# Nanobody substitutions against a polyketide cyclase family protein

Target, a polyketide cyclase/dehydrase/lipid transport protein from Streptosporangiaceae: MHFETTIDIDAPLERIWRVMTDIARWPAFMPTVTSVERLGDGPPALGGRIRIKQPGLPALLWRVTEFDEGSSFGWRSAGAGLTTVAGHTLTPRTAGASLRLTIDQSGPAAPLIGLLTKGRTTRYVRTEAESIKRRCEG

Starting binder, a 118-residue nanobody (VHH): EVQLVESGGGLVQAGGSLRLSCAASGFTVSTNIVGWYRQAPGKQRVVVASILYDDLLYYPDSVKGRFTISRDNAKNTVYLQMNSLKPEDTAVYYCAKLDIEEKYKLHWGQGTQVTVSS

Folding the sequences together gives this model.
């Protein structure tokens, strides 16, 4: 299963990047994230681990697999039957930036999950994008 | 302990039918997500049917219209009715229960062999 969405954000790219990468703050403004727990030491970076709880989903461990400062970051959560890869990419615009979110799900449980929760997964990704936009612009 | 025991496999001629059974224990089939998978020789295990607690059903195009998943809650059993069987349906068939709370772990049965002769 693959889904992506793009949203234009009318704010300086540096502000968007700070809002997007300050993951510990997400529960304060993003209704699809209940809690965030950063595991291990040091700043958010490649190889960092974050436990995230979302409504209707188990608490999942995410590992940062891509981190290009000011440009993109991605992370991966791998359970016994499902692997989820999510990406976040900023592209500069004349006024602000374009944020592209991607999500890919694979593994033997993916067919069972894809049809059951496709609407929820799509809505959660869109809500993440909208929440970041609102936080940056407001 | 979650257990799934498949039965009903065997040898059948092309165009024939088989009904597979998956007897479940350690969980209730009516409140869980259960799927049938198959693994042909040298291939990966793939889903062929699934059923949810609201009787939402899924079939890939390769079996749609020929295979039917159902359940009997009183017997705690899930069935796969396979009609119009083709030689390409030859595989080991597995029943699986999805455990969302164990990070999407699948609990597998031991499998039952289905062989469709031309």

The target site is largely nonpolar. A helix supplies Pro111, Leu112, Ile113, Leu115 and Leu116, preceded by Pro108 and Ala109. Nearby, loop and strand segments supply Leu57 to Leu60 and Gly79 to Leu82. Numbering is sequential along each chain and follows no antibody scheme.

All structures and outcomes here are computed, with nothing measured in a lab. Each round makes one substitution in the template, the best binder so far.

## Round 1: Ile100Glu

Is Ile100Glu harmful or helpful?

Prediction: Harmful, apparently. Ile100, in the binder's CDR3 loop, rests against target Pro58, and with glutamate no reliable binding arrangement emerges. A charged group probably suits this nonpolar contact poorly.

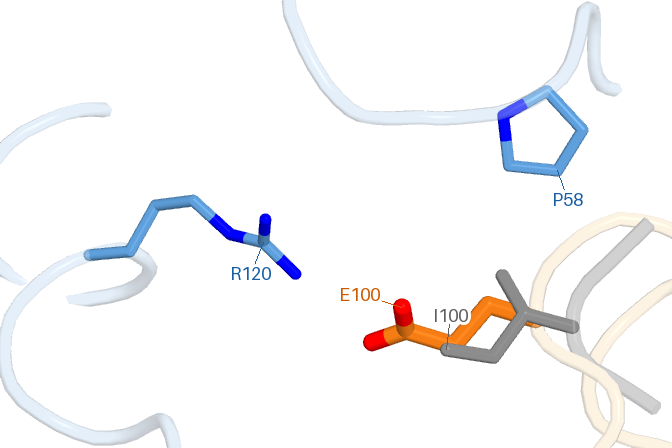
Ile100Glu near target Pro58 and Arg120, with the old side chain gray, the new one orange and target residues blue. Only one of the repeated predictions is pictured each time, with dashes for its possible hydrogen bonds; a bond that most other predictions lack is treated as absent in the text.

## Round 2: Thr31Asn

Is Thr31Asn affinity-enhancing, affinity-reducing or affinity-neutral?

Prediction: Affinity-neutral, so the template keeps threonine. Neither residue makes lasting contact with the target from this CDR1 position, which may be why the polar exchange is tolerated.

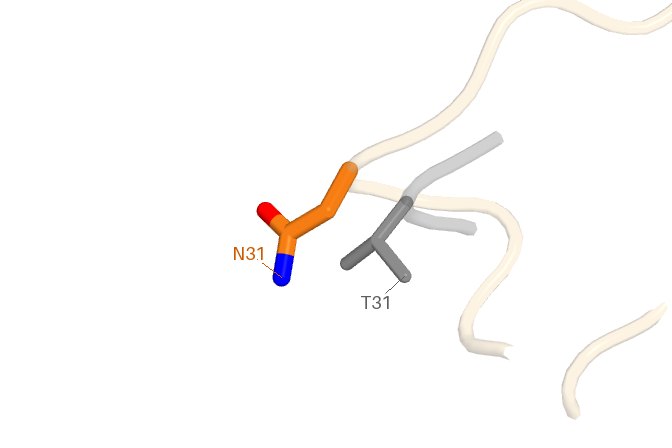
Thr31Asn, with no target residue close enough to draw.

## Round 3: Tyr104Leu

Would I regret ordering Tyr104Leu?

Prediction: Probably; modelled binding gets worse. CDR3's Tyr104 nestles among target Pro58, Leu60, Leu82 and Ile113, while its backbone hydrogen-bonds to that of target Gly81. The leucine variant cannot be placed with confidence, suggesting that a smaller hydrophobic group cannot replace the broad ring.

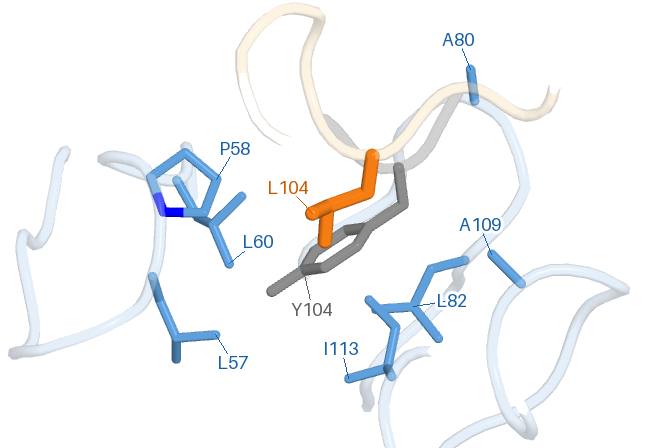
Tyr104Leu among target residues including Pro58, Leu60, Leu82 and Ile113.

## Round 4: Glu101Met

Could you check whether Glu101Met gives the target a stronger partner than the template?

Prediction: Yes, a stronger partner is expected, and it becomes the template. Glu101 in CDR3 only grazes target Pro58, whereas methionine lies against both Leu57 and Pro58. A flexible nonpolar chain seems to suit this patch, although binder Ile100 loses target Pro58 and binder Tyr104 loses target Pro58 and Leu60.

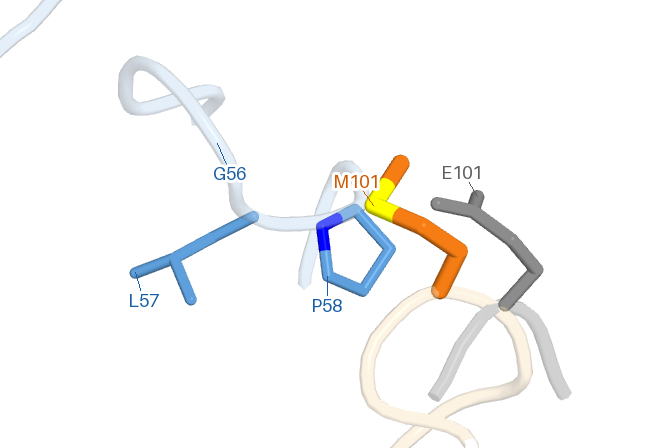
Glu101Met beside target Gly56, Leu57 and Pro58.

## Round 5: Leu56Met

Does Leu56Met make this a weaker binder?

Prediction: No, computed binding is about unchanged, and leucine stays. This CDR2 position trades target Lys118 for Leu115, and binder Tyr104 regains target Leu60, with no evident net benefit.

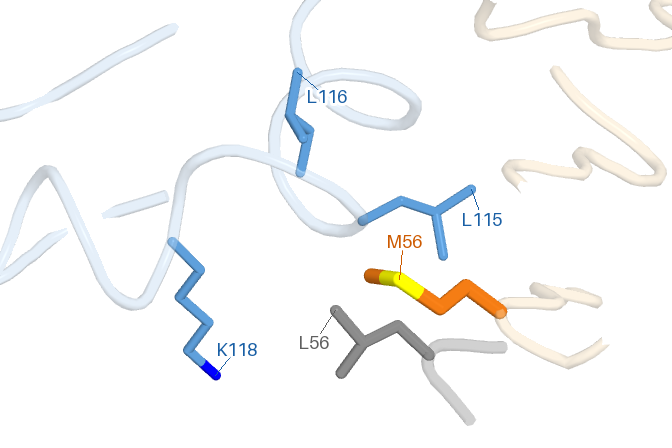
Leu56Met near target Leu115, Leu116 and Lys118.

## Round 6: Ser50Trp

I'm curious: does Ser50Trp leave the target bound more firmly?

Prediction: No, less firmly in the model. Ser50 in CDR2 brushes target Leu112 and Leu115, and tryptophan presses against both. Some contacts form elsewhere, but binder Ile33 loses target Leu112 and Leu116, and binder Lys103 loses its backbone hydrogen bond to target Ala80. The bulky ring may push the binder into a poorer overall fit.

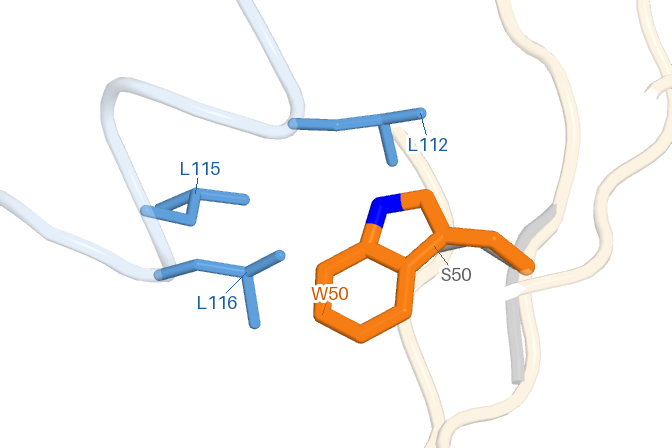
Ser50Trp near target Leu112, Leu115 and Leu116, with the old binder laid onto the new pose.

## Round 7: Met101Val

Is Met101Val harmful or helpful?

Prediction: Very harmful, apparently. Valine gives up methionine's hold on target Leu57 and Pro58, probably because its short, branched chain cannot reach them. A new contact between binder Tyr53 and target Leu116 does not compensate.

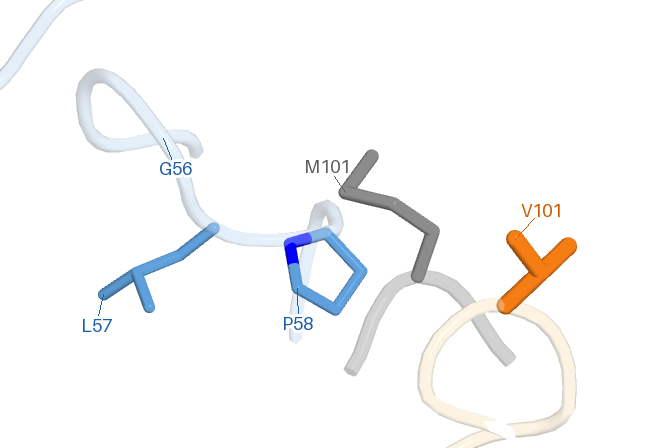
Met101Val beside target Gly56, Leu57 and Pro58.

## Round 8: Asp54Gly

How would you categorise the effect of Asp54Gly on affinity?

Prediction: Affinity-enhancing, so Gly54 joins Met101 in the template. Neither residue at this CDR2 position steadily touches the target. Elsewhere, binder Tyr37 exchanges its hydrogen bond to target Pro108 for packing against Pro108 and Ala109. Binder Val47 gains a backbone hydrogen bond to that proline, and binder Ile33 loses target Leu112 and Leu116. Glycine's flexibility may let the binder settle differently, but the contacts do not establish a cause.

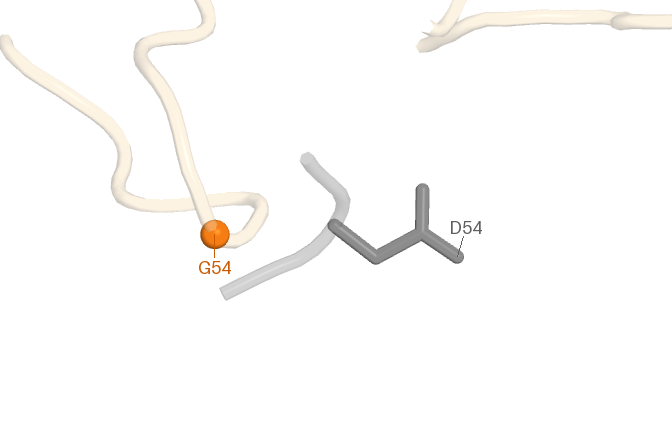
Asp54Gly, with the old binder laid onto the new pose and no target residue near enough to draw.

## Round 9: Tyr104Asp

Is Tyr104Asp something I'd regret ordering?

Prediction: Probably; computed binding gets much worse. In this template, Tyr104 again touches target Pro58, Leu60, Leu82 and Ile113. Aspartate yields no dependable complex, plausibly because it removes the ring and brings charge into a greasy pocket.

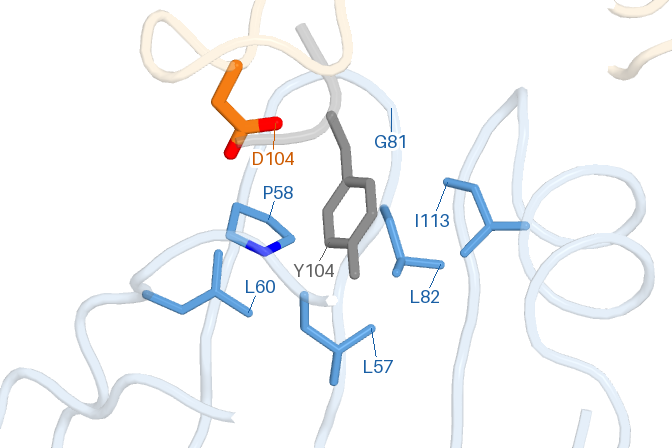
Tyr104Asp laid onto the earlier pose, near target Pro58, Leu60, Leu82 and Ile113.

## Round 10: Leu56Ile

Could you check whether Leu56Ile gives the target a stronger partner?

Prediction: No, an equivalent one is expected, and leucine stays. Its light touch on target Leu115 disappears with isoleucine, suggesting that this contact contributes little.

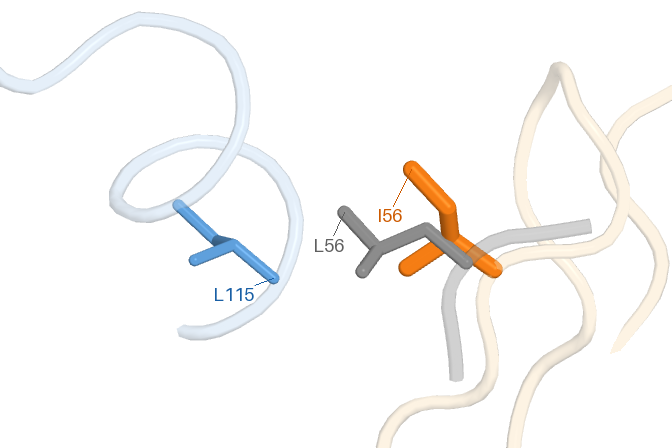
Leu56Ile near target Leu115.

## Round 11: Lys103Ala

Does Lys103Ala make this a weaker binder?

Prediction: No, a stronger one in the model, and Ala103 enters the template. Lysine in CDR3 leans on target Leu60, while alanine skims target Pro58, Ala59, Leu60 and Gly79. Binder Leu106 gains target Ala80, and binder Leu52 loses target Leu116. Shedding a long, charged chain may help the loop sit against this nonpolar surface.

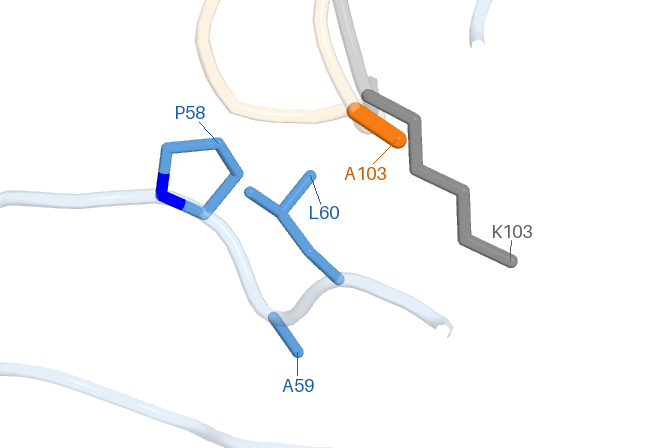
Lys103Ala beside target Pro58, Ala59 and Leu60.

## Round 12: Ala103Ile

Does Ala103Ile leave the target bound more firmly than the template does?

Prediction: No, far less firmly, as modelled. Isoleucine lightly touches the same target residues as alanine, plus Ala80, so the contacts do not explain the drop. Branching next to the backbone may be awkward for this loop.

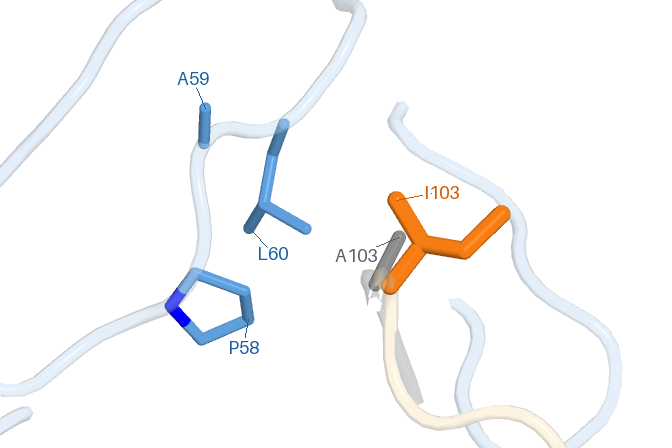
Ala103Ile beside target Pro58, Ala59 and Leu60.

## Round 13: Met101Leu

Is Met101Leu harmful or helpful?

Prediction: Harmful, apparently. Like valine, leucine fails to keep contact with target Leu57 and Pro58. Taken with the glutamate result, this suggests that the position needs both nonpolar character and methionine's unbranched reach.

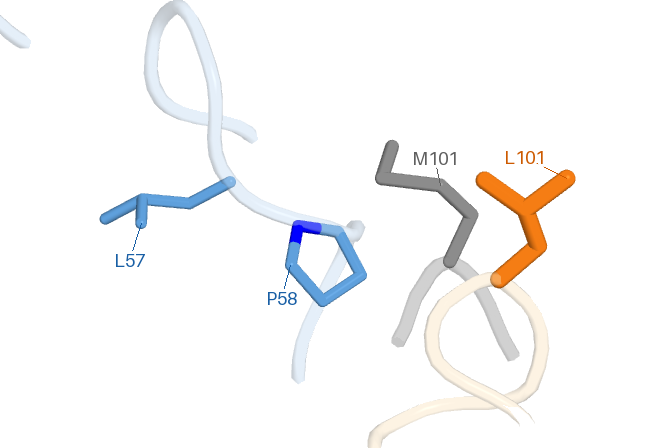
Met101Leu beside target Leu57 and Pro58.

## Round 14: Asn32Ser

Is Asn32Ser affinity-enhancing, affinity-reducing or affinity-neutral?

Prediction: Affinity-neutral, and asparagine stays. As at the neighbouring CDR1 position, neither polar side chain consistently meets the target, so there is probably little to gain or lose.

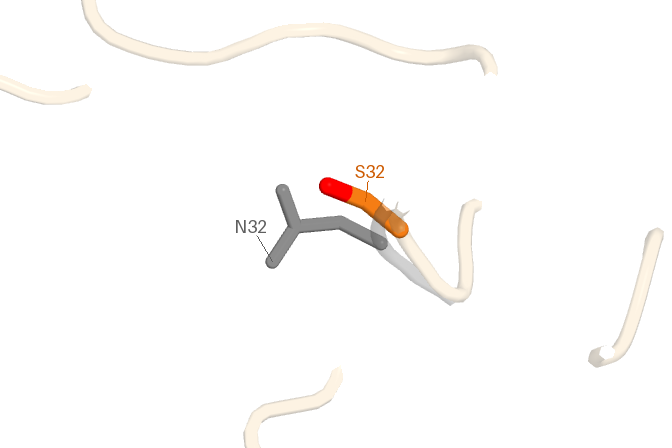
Asn32Ser, with no target residue close enough to draw.

## Round 15: Tyr104Thr

Would I regret ordering Tyr104Thr?

Prediction: Probably; expected binding is far worse, and the binder finds no convincing position. Threonine is likely too short to bridge target Pro58, Leu60, Leu82 and Ile113 as tyrosine does, and having a hydroxyl is evidently not enough.

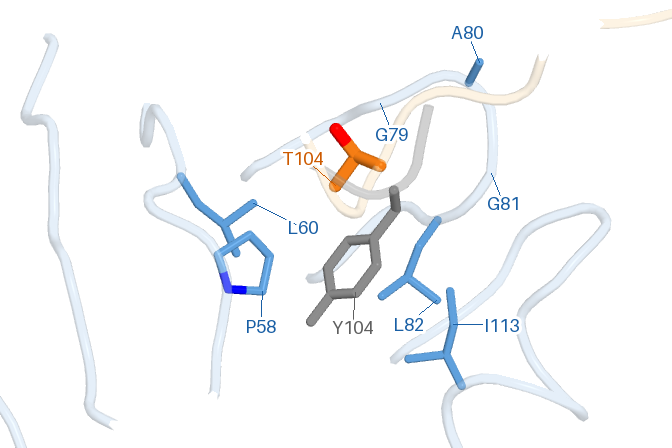
Tyr104Thr laid onto the earlier pose, near target Pro58, Leu60, Leu82 and Ile113.

## Round 16: Tyr104Asn

Could you check whether Tyr104Asn gives the target a stronger partner?

Prediction: No, a much weaker one is expected. Tyrosine's seat in the pocket gives way to an uncertain placement. Asparagine is uncharged yet fares badly like aspartate, which points to the loss of nonpolar bulk as a shared cause.

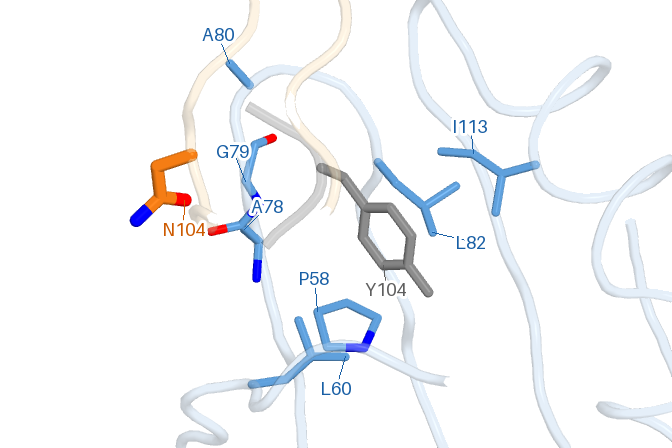
Tyr104Asn laid onto the earlier pose, near target Pro58, Leu60, Leu82 and Ile113.

## Round 17: Leu106Glu

Does Leu106Glu make this a weaker binder?

Prediction: Yes, far weaker in the model. Leu106 in CDR3 covers target Ala80, Gly81 and Pro108, whereas glutamate gives no trustworthy complex. Those residues offer no positive charge, so burying a carboxylate there is probably costly.

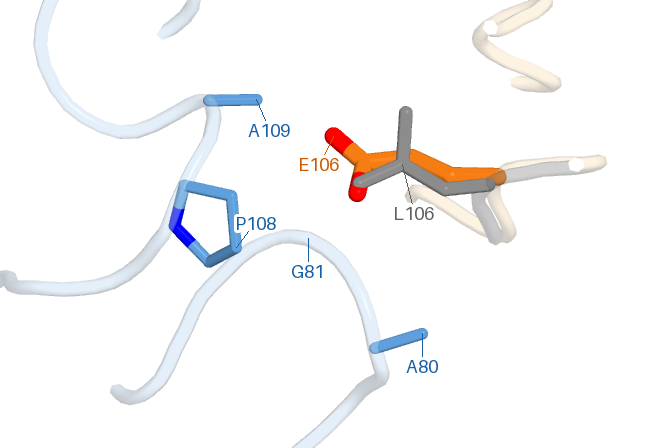
Leu106Glu laid onto the earlier pose, near target Ala80, Gly81, Pro108 and Ala109.

## What does this target want from a binder?

The best design of the series carries Asp54Gly+Glu101Met+Lys103Ala: EVQLVESGGGLVQAGGSLRLSCAASGFTVSTNIVGWYRQAPGKQRVVVASILYGDLLYYPDSVKGRFTISRDNAKNTVYLQMNSLKPEDTAVYYCAKLDIMEAYKLHWGQGTQVTVSS

It is predicted to bind far better than the start, with moderate confidence in the modelled interface.

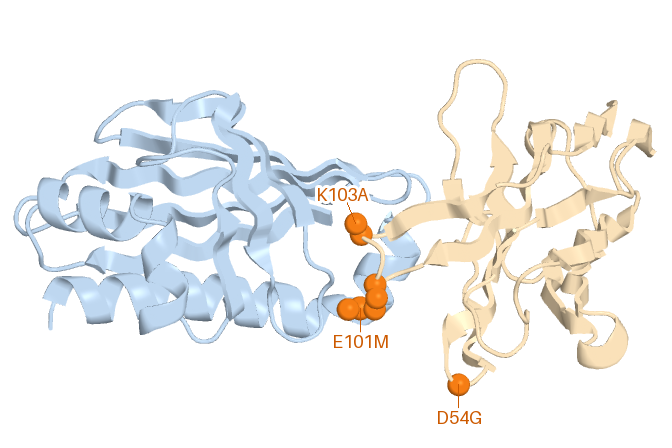
The final complex, with the target pale blue, the binder pale orange and side chains that differ from the start as orange spheres.

The predictions favor a largely nonpolar CDR3. Binder Tyr104 fills the pocket formed by target Pro58, Leu60, Leu82 and Ile113, and outperforms every replacement tried. Binder Met101 reaches target Leu57 and Pro58, binder Leu106 covers target Ala80, Gly81 and Pro108, and binder Ile100 now meets target Leu116. Small residues are preferred at binder positions 103 (alanine) and 54 (glycine), the latter probably acting indirectly.

The binder's framework Tyr37 and Val47, CDR2 Ser50, Leu52 and Tyr58, and CDR3 Leu98 cover the target helix and the loop before it. Of these, only position 50 is varied here.

In the binder, the predictions argue against acidic side chains at 100, 101, 104 and 106, smaller nonaromatic ones at 104, branched ones at 101, lysine or isoleucine at 103, and tryptophan at 50. Conservative substitutions at 31, 32 and 56 make little predicted difference.